# Fitting a minibinder to a putative aspartate aminotransferase

The most distinctive residue at this site is a helical tyrosine, which offers a binder an aromatic ring, a hydroxyl and accessible backbone. It belongs to a putative aspartate aminotransferase from Pseudomonadaceae, the target of a 90-residue minibinder. All structures and binding effects here were computed rather than measured.

Target sequence: MGFLAEQVAAYRQRRDVLVAALGQVAGLEVLVPQGGFFVFVRCAGLLGRYRPDGQRVNSDADVVAWLLESGVAGVAGSAYGLSPWFRLSIATATDTVREAGRRIARACAQLHSGETT

Starting binder: MKVEKEKIENGVDFEVEYENKKINIAVDDDELNLEVWGRVSKEEVKETAKKVVELAEKILKENGIEVNAEVTVPIMGEDKLYEVKEIKKI

In silico complex, binder last:
């Protein structure tokens, strides 16, 4: 484990990569526990928006379903009484976590406010 | 109780469904990481953390994994995050 801060545990590095990506996404609020290697995301800012196919996003479960179509798996908080939150796992390779961050940003950017496009 | 095991880059991850809660137990580079999702009241937080640590110890032992760690257990409860520190050695 070397001698520089750059030798951070891989789990923390993956968390930080994902948090940085999510912090740039309008409509999301990211909460990072000190002791855990999970990212909790509040998606209230996305609710009421529409998918490209015209479906309205009304819950964290709808957000999770939409992200899954973009290849990102999450856990909807509403299934556990935790609306409107979802959780993202960082138990995967760093390159995969970085790609997940990109996919989330792209997917969220596709959700529009209900104005005709 | 349903347990799903997954290899990760530098360790192993267990996703556990127990008593209507989702519990994650991950060992990555010899660090133990625990997380709880579920309806957990403020009054139940410490006991829930203790139960999760005990469950993690059992699962890790059954899988031949030994970890000597102090952990903080984040519990995303009913409407806010709780963090329970100074969990005993596993």
């Amino acid at each position: 484990m070397g001698f520089l801060a750059e030798q951070v545990a891989a789990y923390r590095q993956r968390r930080d990569v994902l948090v940085a990506a999510l912090g740039q996404v309008a409509g999301l609020e990211v909460l990072v526990p000190q002791g855990g290697f999970f990212v909790f995301v509040r998606c209230a800012g996305l609710l009421g928006r529409y998918r490209p196919d015209g479906q309205r996003v009304n819950s964290d479960a709808d957000v999770v379903a939409w992200l899954l179509e973009s290849g990102v798996a999450g856990v909807a908080g509403s299934a556990y009484g935790l609306s409107p939150w979802f959780r993202l796992s960082i138990a995967t390779a760093t390159d995969t976590v970085r790609e997940a961050g990109r996919r989330i940003a792209r997917a969220c950017a596709q959700l529009h406010s209900g104005e005709t496009t | 109780m349903k347990v799903e095991k997954e290899k990760i880059e530098n360790g192993v991850d267990f996703e556990v469904e127990y008593e209507n809660k989702k519990i994650n137990i991950a060992v990555d580079d010899d660090e133990l990481n625990l997380e709880v999702w579920g309806r957990v009241s403020k009054e139940e937080v410490k006991e829930t953390a203790k139960k999760v640590v005990e469950l993690a110890e059992k699962i890790l032992k059954e899988n031949g994994i030994e970890v000597n760690a102090e952990v903080t257990v984040p519990i995303m409860g009913e409407d806010k995050l709780y963090e329970v520190k100074e969990i005993k050695k596993i």

The starting binder laid its strands across that tyrosine, Tyr80, and the target's Phe38, Phe40 and Arg87, as well as the target loop from Pro33 to Phe37. Each variant was built on the best design so far.

## Variant 1: W37E, E83D

W37E with E83D likely made the design a far looser binder than the start. The binder's Trp37, on strand 4, had rested against target residues including Phe40, Leu82, Trp85 and Arg87. Its Glu83, on strand 6, had hydrogen-bonded to the backbone of target Gln34. The variant could not be placed reliably, plausibly because a carboxylate is costly to bury in a mostly hydrophobic patch, though the shorter Asp83 may have contributed.

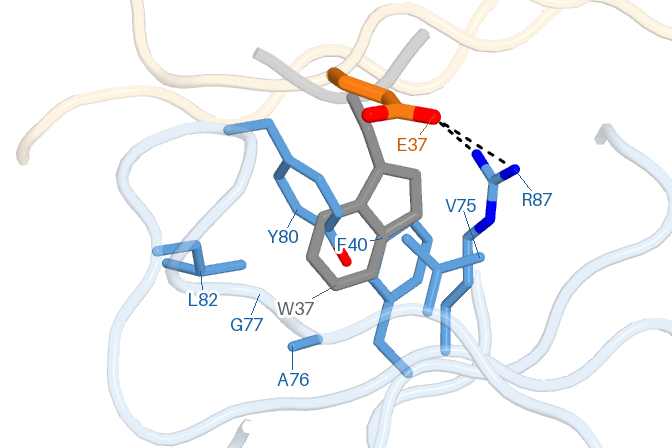
W37E (old side chain gray, new orange) with target residues in blue, including Phe40, Leu82 and Arg87. Only one of the repeated predictions is pictured each time, with dashes for its possible hydrogen bonds; some don't hold up in repeat predictions, and the text doesn't count them.

## Variant 2: W37E, E78G, E83D

The short version for W37E, E78G and E83D: likely much worse binding. The extra mutation removed a binder loop glutamate that had only grazed target Leu82. Again no dependable binding mode emerged, so dropping that charge and loosening the loop did not rescue the other two mutations.

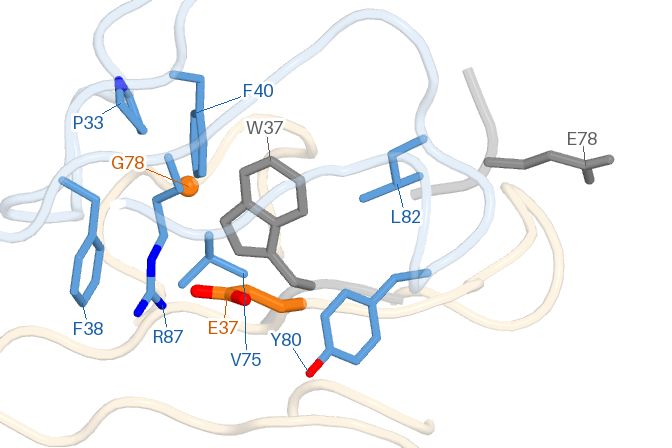
W37E and E78G laid onto the earlier design's pose, with target Phe40, Tyr80, Leu82 and Arg87.

## Variant 3: K22L, M76I

The sequence containing K22L and M76I was predicted to bind more tightly, and became the best design so far. On binder strand 3, Lys22 had touched target Val75 and Tyr80, whereas leucine kept just Tyr80. On strand 5, Met76 had met target Phe40, Leu82 and Trp85, whereas isoleucine met Pro33 and Phe40.

Elsewhere, binder Asn24 gained a hydrogen bond to target Arg87, while binder Glu35 lost its salt bridge to it. Branched hydrophobic side chains may suit these aromatic surfaces because they have less flexibility to lose, but neither mutation was tested alone.

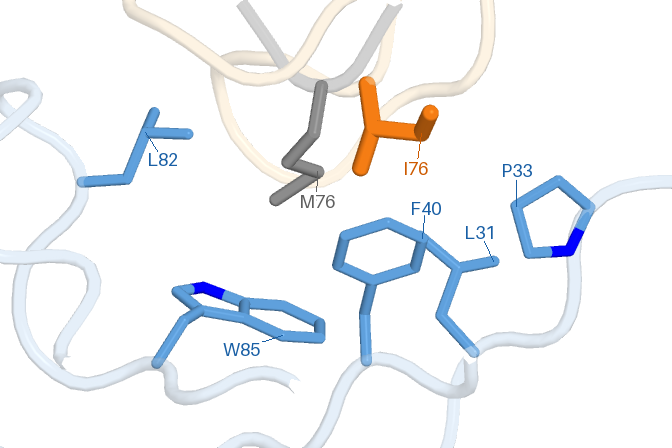
M76I with target Pro33, Phe40, Leu82 and Trp85.

## Variant 4: E17Y, L22M, N24W

After E17Y, L22M and N24W, the binder likely bound far more loosely. Its Glu17, on strand 2, had hydrogen-bonded to target Tyr80, which its Leu22 also touched. Binder Asn24, on strand 3, had engaged target Phe38 and Arg87. Two new aromatic rings may have crowded the interface, but there was no trustworthy model of the complex to confirm that.

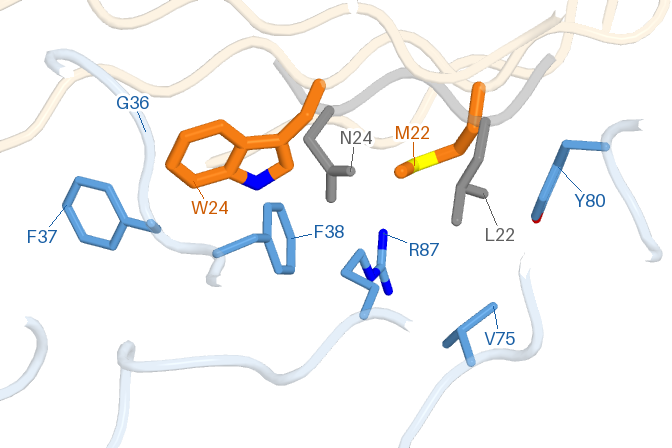
N24W and L22M with target Phe38, Tyr80 and Arg87.

## Variant 5: V67Y

Let's talk about V67Y. It left predicted binding about the same and was not kept. Neither valine nor tyrosine at this strand 5 position made lasting contact with the target. Binder Asp28 picked up packing and a hydrogen bond with target Tyr11, to no evident benefit.

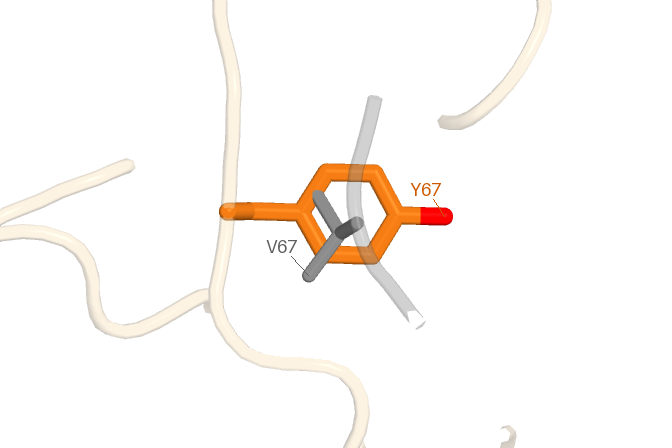
V67Y, with no target residue close enough to be drawn.

## Variant 6: W37L, P74N, E83A

W37L, P74N and E83A together likely made a tighter binder than the best design so far, and all were carried forward. Binder Leu37 covered less than tryptophan had, but still reached target Phe40, Val75, Gly77, Tyr80 and Arg87. On strand 5, Asn74 met target Pro33, where proline had made no persistent contact. Binder Ala83 settled against target Gln34, which glutamate had by then only brushed.

The patch apparently accepted a smaller hydrophobic side chain, though the credit cannot be divided among the three mutations.

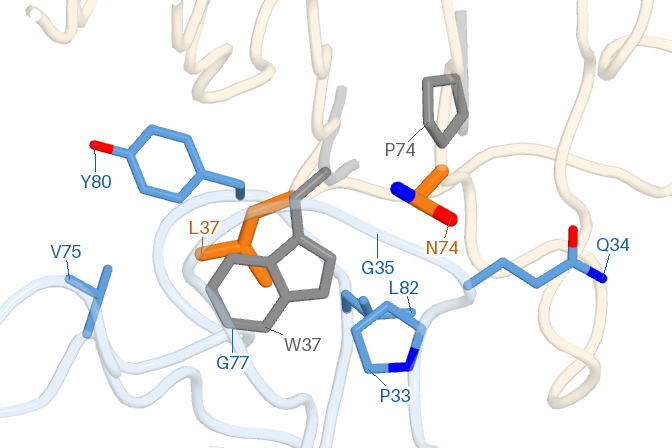
W37L and P74N with target Pro33, Gln34, Val75 and Tyr80.

## Variant 7: K21L

The short version for K21L: likely worse binding. Lysine and leucine at this strand 3 position both just skimmed target Tyr80, so the local contacts explain little. Binder Leu37, however, lost target Val75, Gly77 and Tyr80, suggesting an indirect shift in how the sheet sat.

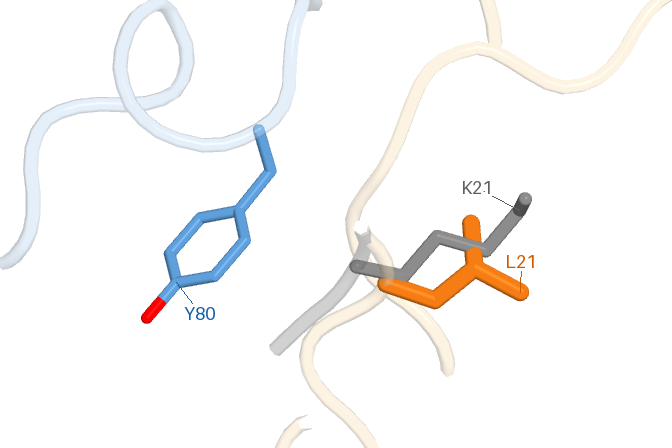
K21L with target Tyr80.

## Variant 8: N33Q

The sequence containing N33Q was predicted to bind more loosely. Binder Asn33, on strand 4, had lain against target Gly35 and Gly36, hydrogen-bonding to the Gly36 backbone. Glutamine bonded to Gly35 instead and also reached target Phe37. Meanwhile, binder Arg39 lost its packing with target Gly81, and binder Leu81 lost target Phe40. Glycines let a partner approach closely, so the extra methylene may have nudged the binder away.

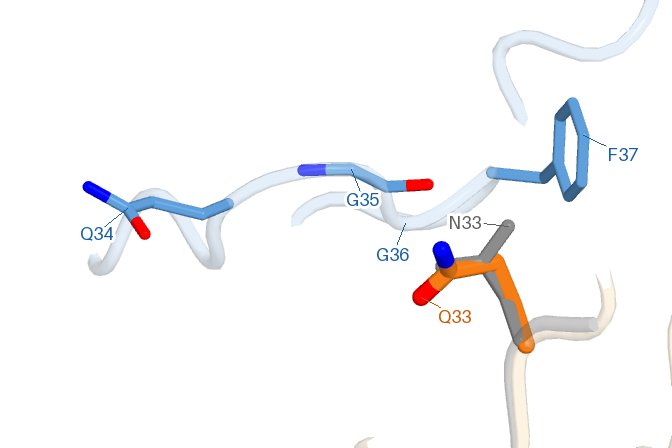
N33Q with target Gln34, Gly35, Gly36 and Phe37.

## Variant 9: L22D, L37P

After L22D and L37P, the binder likely bound much more loosely. Both leucines had touched target Tyr80, and binder Leu37 had also covered the patch around target Phe40. No convincing bound arrangement was found. Aspartate would put charge against an aromatic ring, and proline lacks the amide hydrogen used in strand pairing, so either could be responsible.

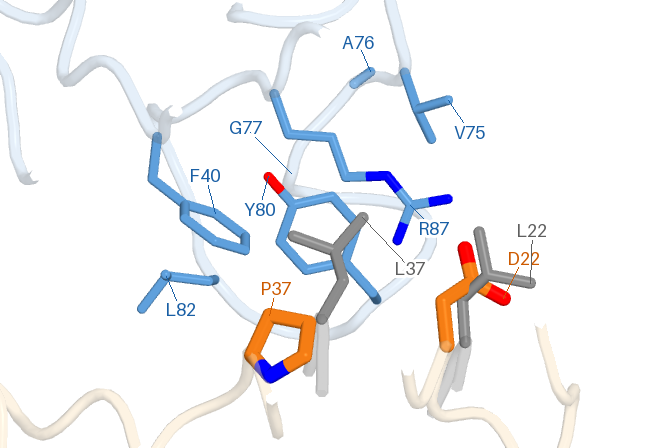
L37P and L22D with target Phe40, Val75, Tyr80 and Arg87.

## Variant 10: E35N

Let's talk about E35N. It helped predicted binding and was kept. Binder Glu35, on strand 4, had touched target Phe38 and hydrogen-bonded to the Phe37 backbone, whereas asparagine leaned on target Phe40. Binder Lys85 gained a hydrogen bond to target Gln34, although binder Asn24 lost its bond to Arg87.

The glutamate's salt bridge had disappeared in variant 3, so a shorter, neutral amide was probably easier to bury than an unpaired charge.

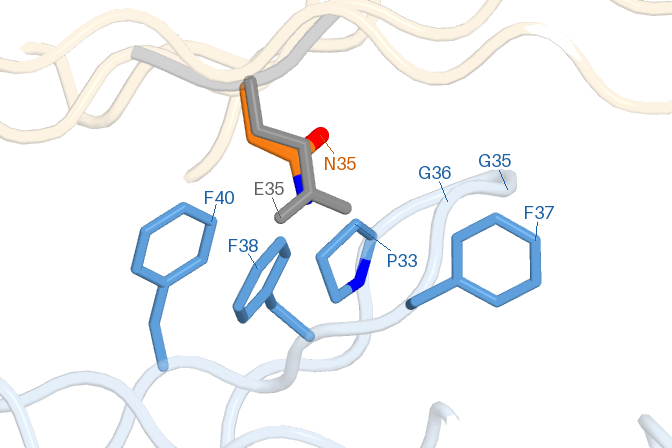
E35N with target Pro33, Phe37, Phe38 and Phe40.

## Variant 11: N10G

N10G likely made the binder tighter, giving a new best design so far. Asn10, in a binder loop, had been in marginal contact with target Gln7, and glycine made no regular contact at all.

The gains came elsewhere: binder Ile8 reached target Ala91, binder Asp13 reached target Phe37, and Asn24 recovered its bond to target Arg87. Binder Asn33 gave up its packing with target Gly36. Glycine allows unusual backbone angles, which may have let the neighbouring strands settle.

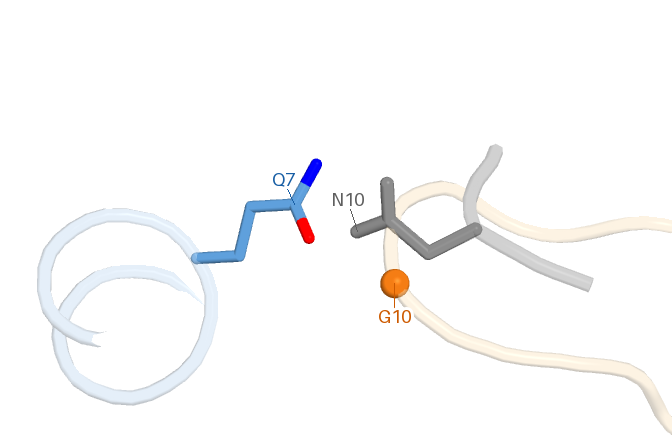
N10G with target Gln7.

## Variant 12: D13E, R39K

The short version for D13E and R39K: likely worse binding. On strand 2, Asp13 had rested on target Phe37, while glutamate only grazed Phe38. In the loop after strand 4, Lys39 preserved arginine's backbone-to-backbone hydrogen bond with target Tyr80 and its contact with Gly81.

The binder also lost Ile8's contact with target Ala91 and the hydrogen bonds from its Asn24 and Asn33. That casts suspicion on D13E, though it was not isolated.

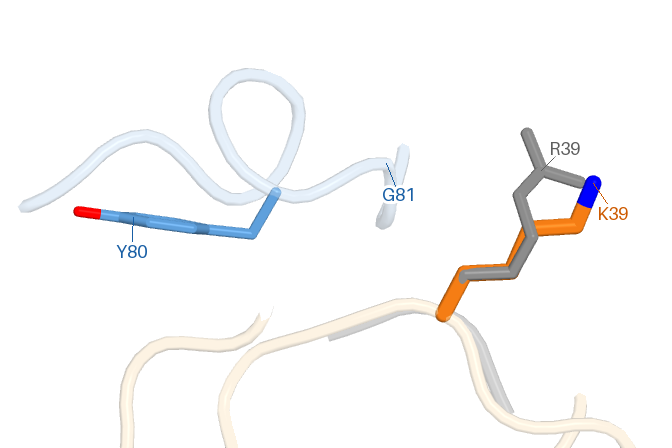
R39K with target Tyr80 and Gly81.

## Variant 13: E17V, A26Y, R39K

The sequence containing E17V, A26Y and R39K was predicted to bind about as tightly as the best design so far, and was not adopted. Binder Val17 still touched target Tyr80 but lacked glutamate's hydrogen bond. On strand 3, Tyr26 met target Phe37 as alanine had, and binder Lys39 again matched arginine's contacts. The mutations may each have been tolerated, or their effects may have cancelled.

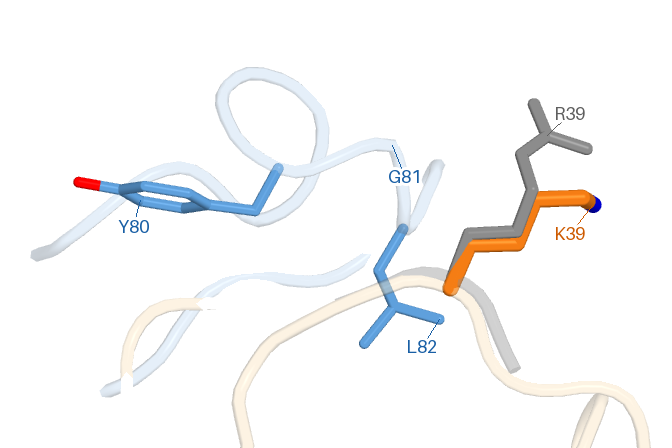
R39K with target Tyr80, Gly81 and Leu82.

## Variant 14: G38I

After G38I, the binder likely bound far more loosely. Glycine and isoleucine at this loop position both made only glancing contact with target Tyr80 and Leu82. Further away, binder Ile8 and Asp13 came off target Ala91 and Phe37, and Asn24 lost its bond to target Arg87. A beta-branched residue may have strained a turn suited to glycine and tilted the sheet.

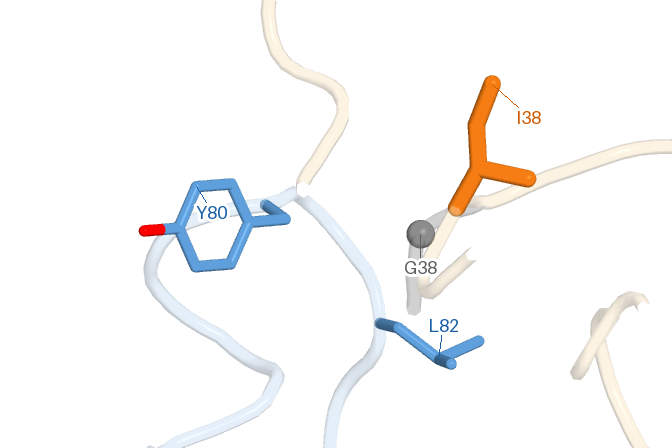
G38I with target Tyr80 and Leu82.

## Variant 15: G38V, R39L

Let's talk about G38V with R39L. The pair badly hurt predicted binding. Binder Val38, like glycine, hardly met the target. Leu39 touched target Leu82 but lacked arginine's backbone bond to Tyr80, and binder Asn33 and Asn35 lost their bonds to target Gly35. Since a backbone bond needs no particular side chain, its loss suggests a reshaped loop, consistent with G38I, although R39L may share the blame.

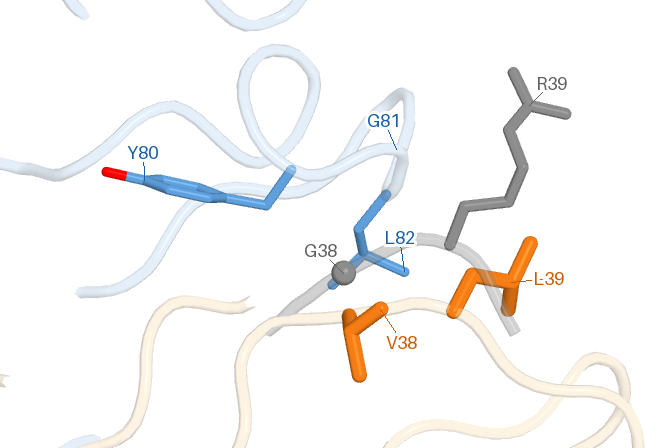
R39L and G38V with target Tyr80, Gly81 and Leu82.

## Variant 16: N24W

N24W likely made the design a far looser binder. Binder Asn24 had touched target Phe38 and hydrogen-bonded to Arg87. Tryptophan spread over target Gly36, Phe37 and Phe38 without that bond, and binder Asp13, Asn33 and Asn35 each lost an interaction with the target loop.

Variant 10 had improved despite losing the same Arg87 bond, so bulk seems the likelier problem. That would also fit variant 4.

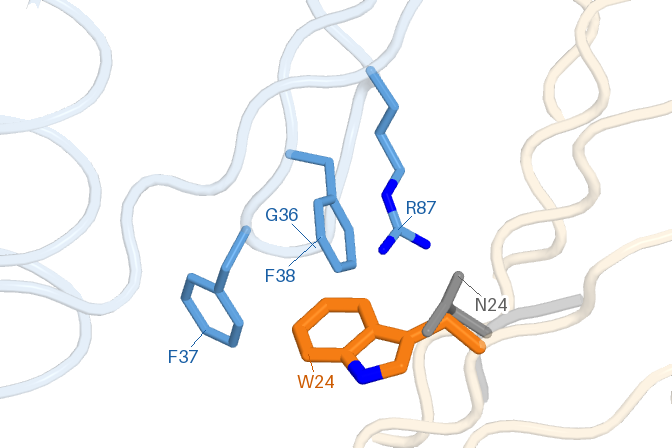
N24W with target Gly36, Phe37, Phe38 and Arg87.

## The final design

The overall best was variant 11, carrying N10G, K22L, E35N, W37L, P74N, M76I and E83A. It was predicted to bind far better than the start, with a confidently modelled interface.

Final sequence: MKVEKEKIEGGVDFEVEYENKLINIAVDDDELNLNVLGRVSKEEVKETAKKVVELAEKILKENGIEVNAEVTVNIIGEDKLYAVKEIKKI

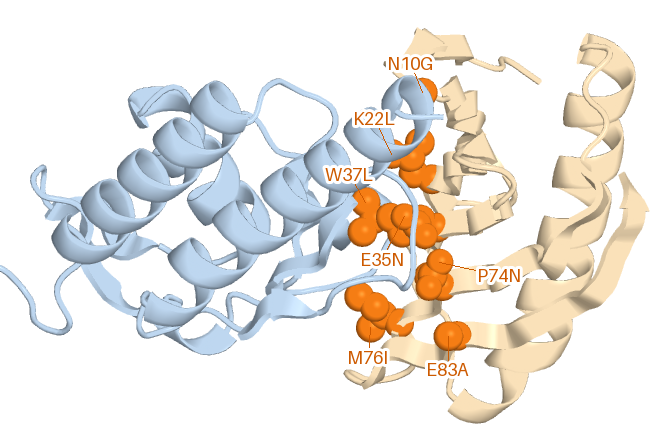
The final complex, with the target pale blue, the binder pale orange and side chains that differ from the start as orange spheres.

## What this target wants

The predictions favored a hydrophobic centre of medium-sized binder side chains: Leu37 on the target's Phe40 and Val75 patch, Leu22 against target Tyr80, and Ile76 against target Phe40, Leu82 and Trp85.

Beside it, they favored compact, neutral amides. Binder Asn33, Asn35 and Asn74 hydrogen-bonded to the target backbone at Gln34 or Gly35, and binder Asn24 fitted against target Phe38 and Arg87. The final model also paired binder Glu15 and Asp79 with target Arg87 and Arg42, though neither was mutated. Glycine was preferred at binder positions 10 and 38, while either arginine or lysine at 39 kept the backbone bond to target Tyr80.

Single mutations argued against tryptophan at binder position 24, a longer amide at 33, leucine at 21 and beta branching at 38. With less certainty, since they came in combinations, the predictions also disfavored acids at 22 or 37, proline at 37 and a longer acid at 13.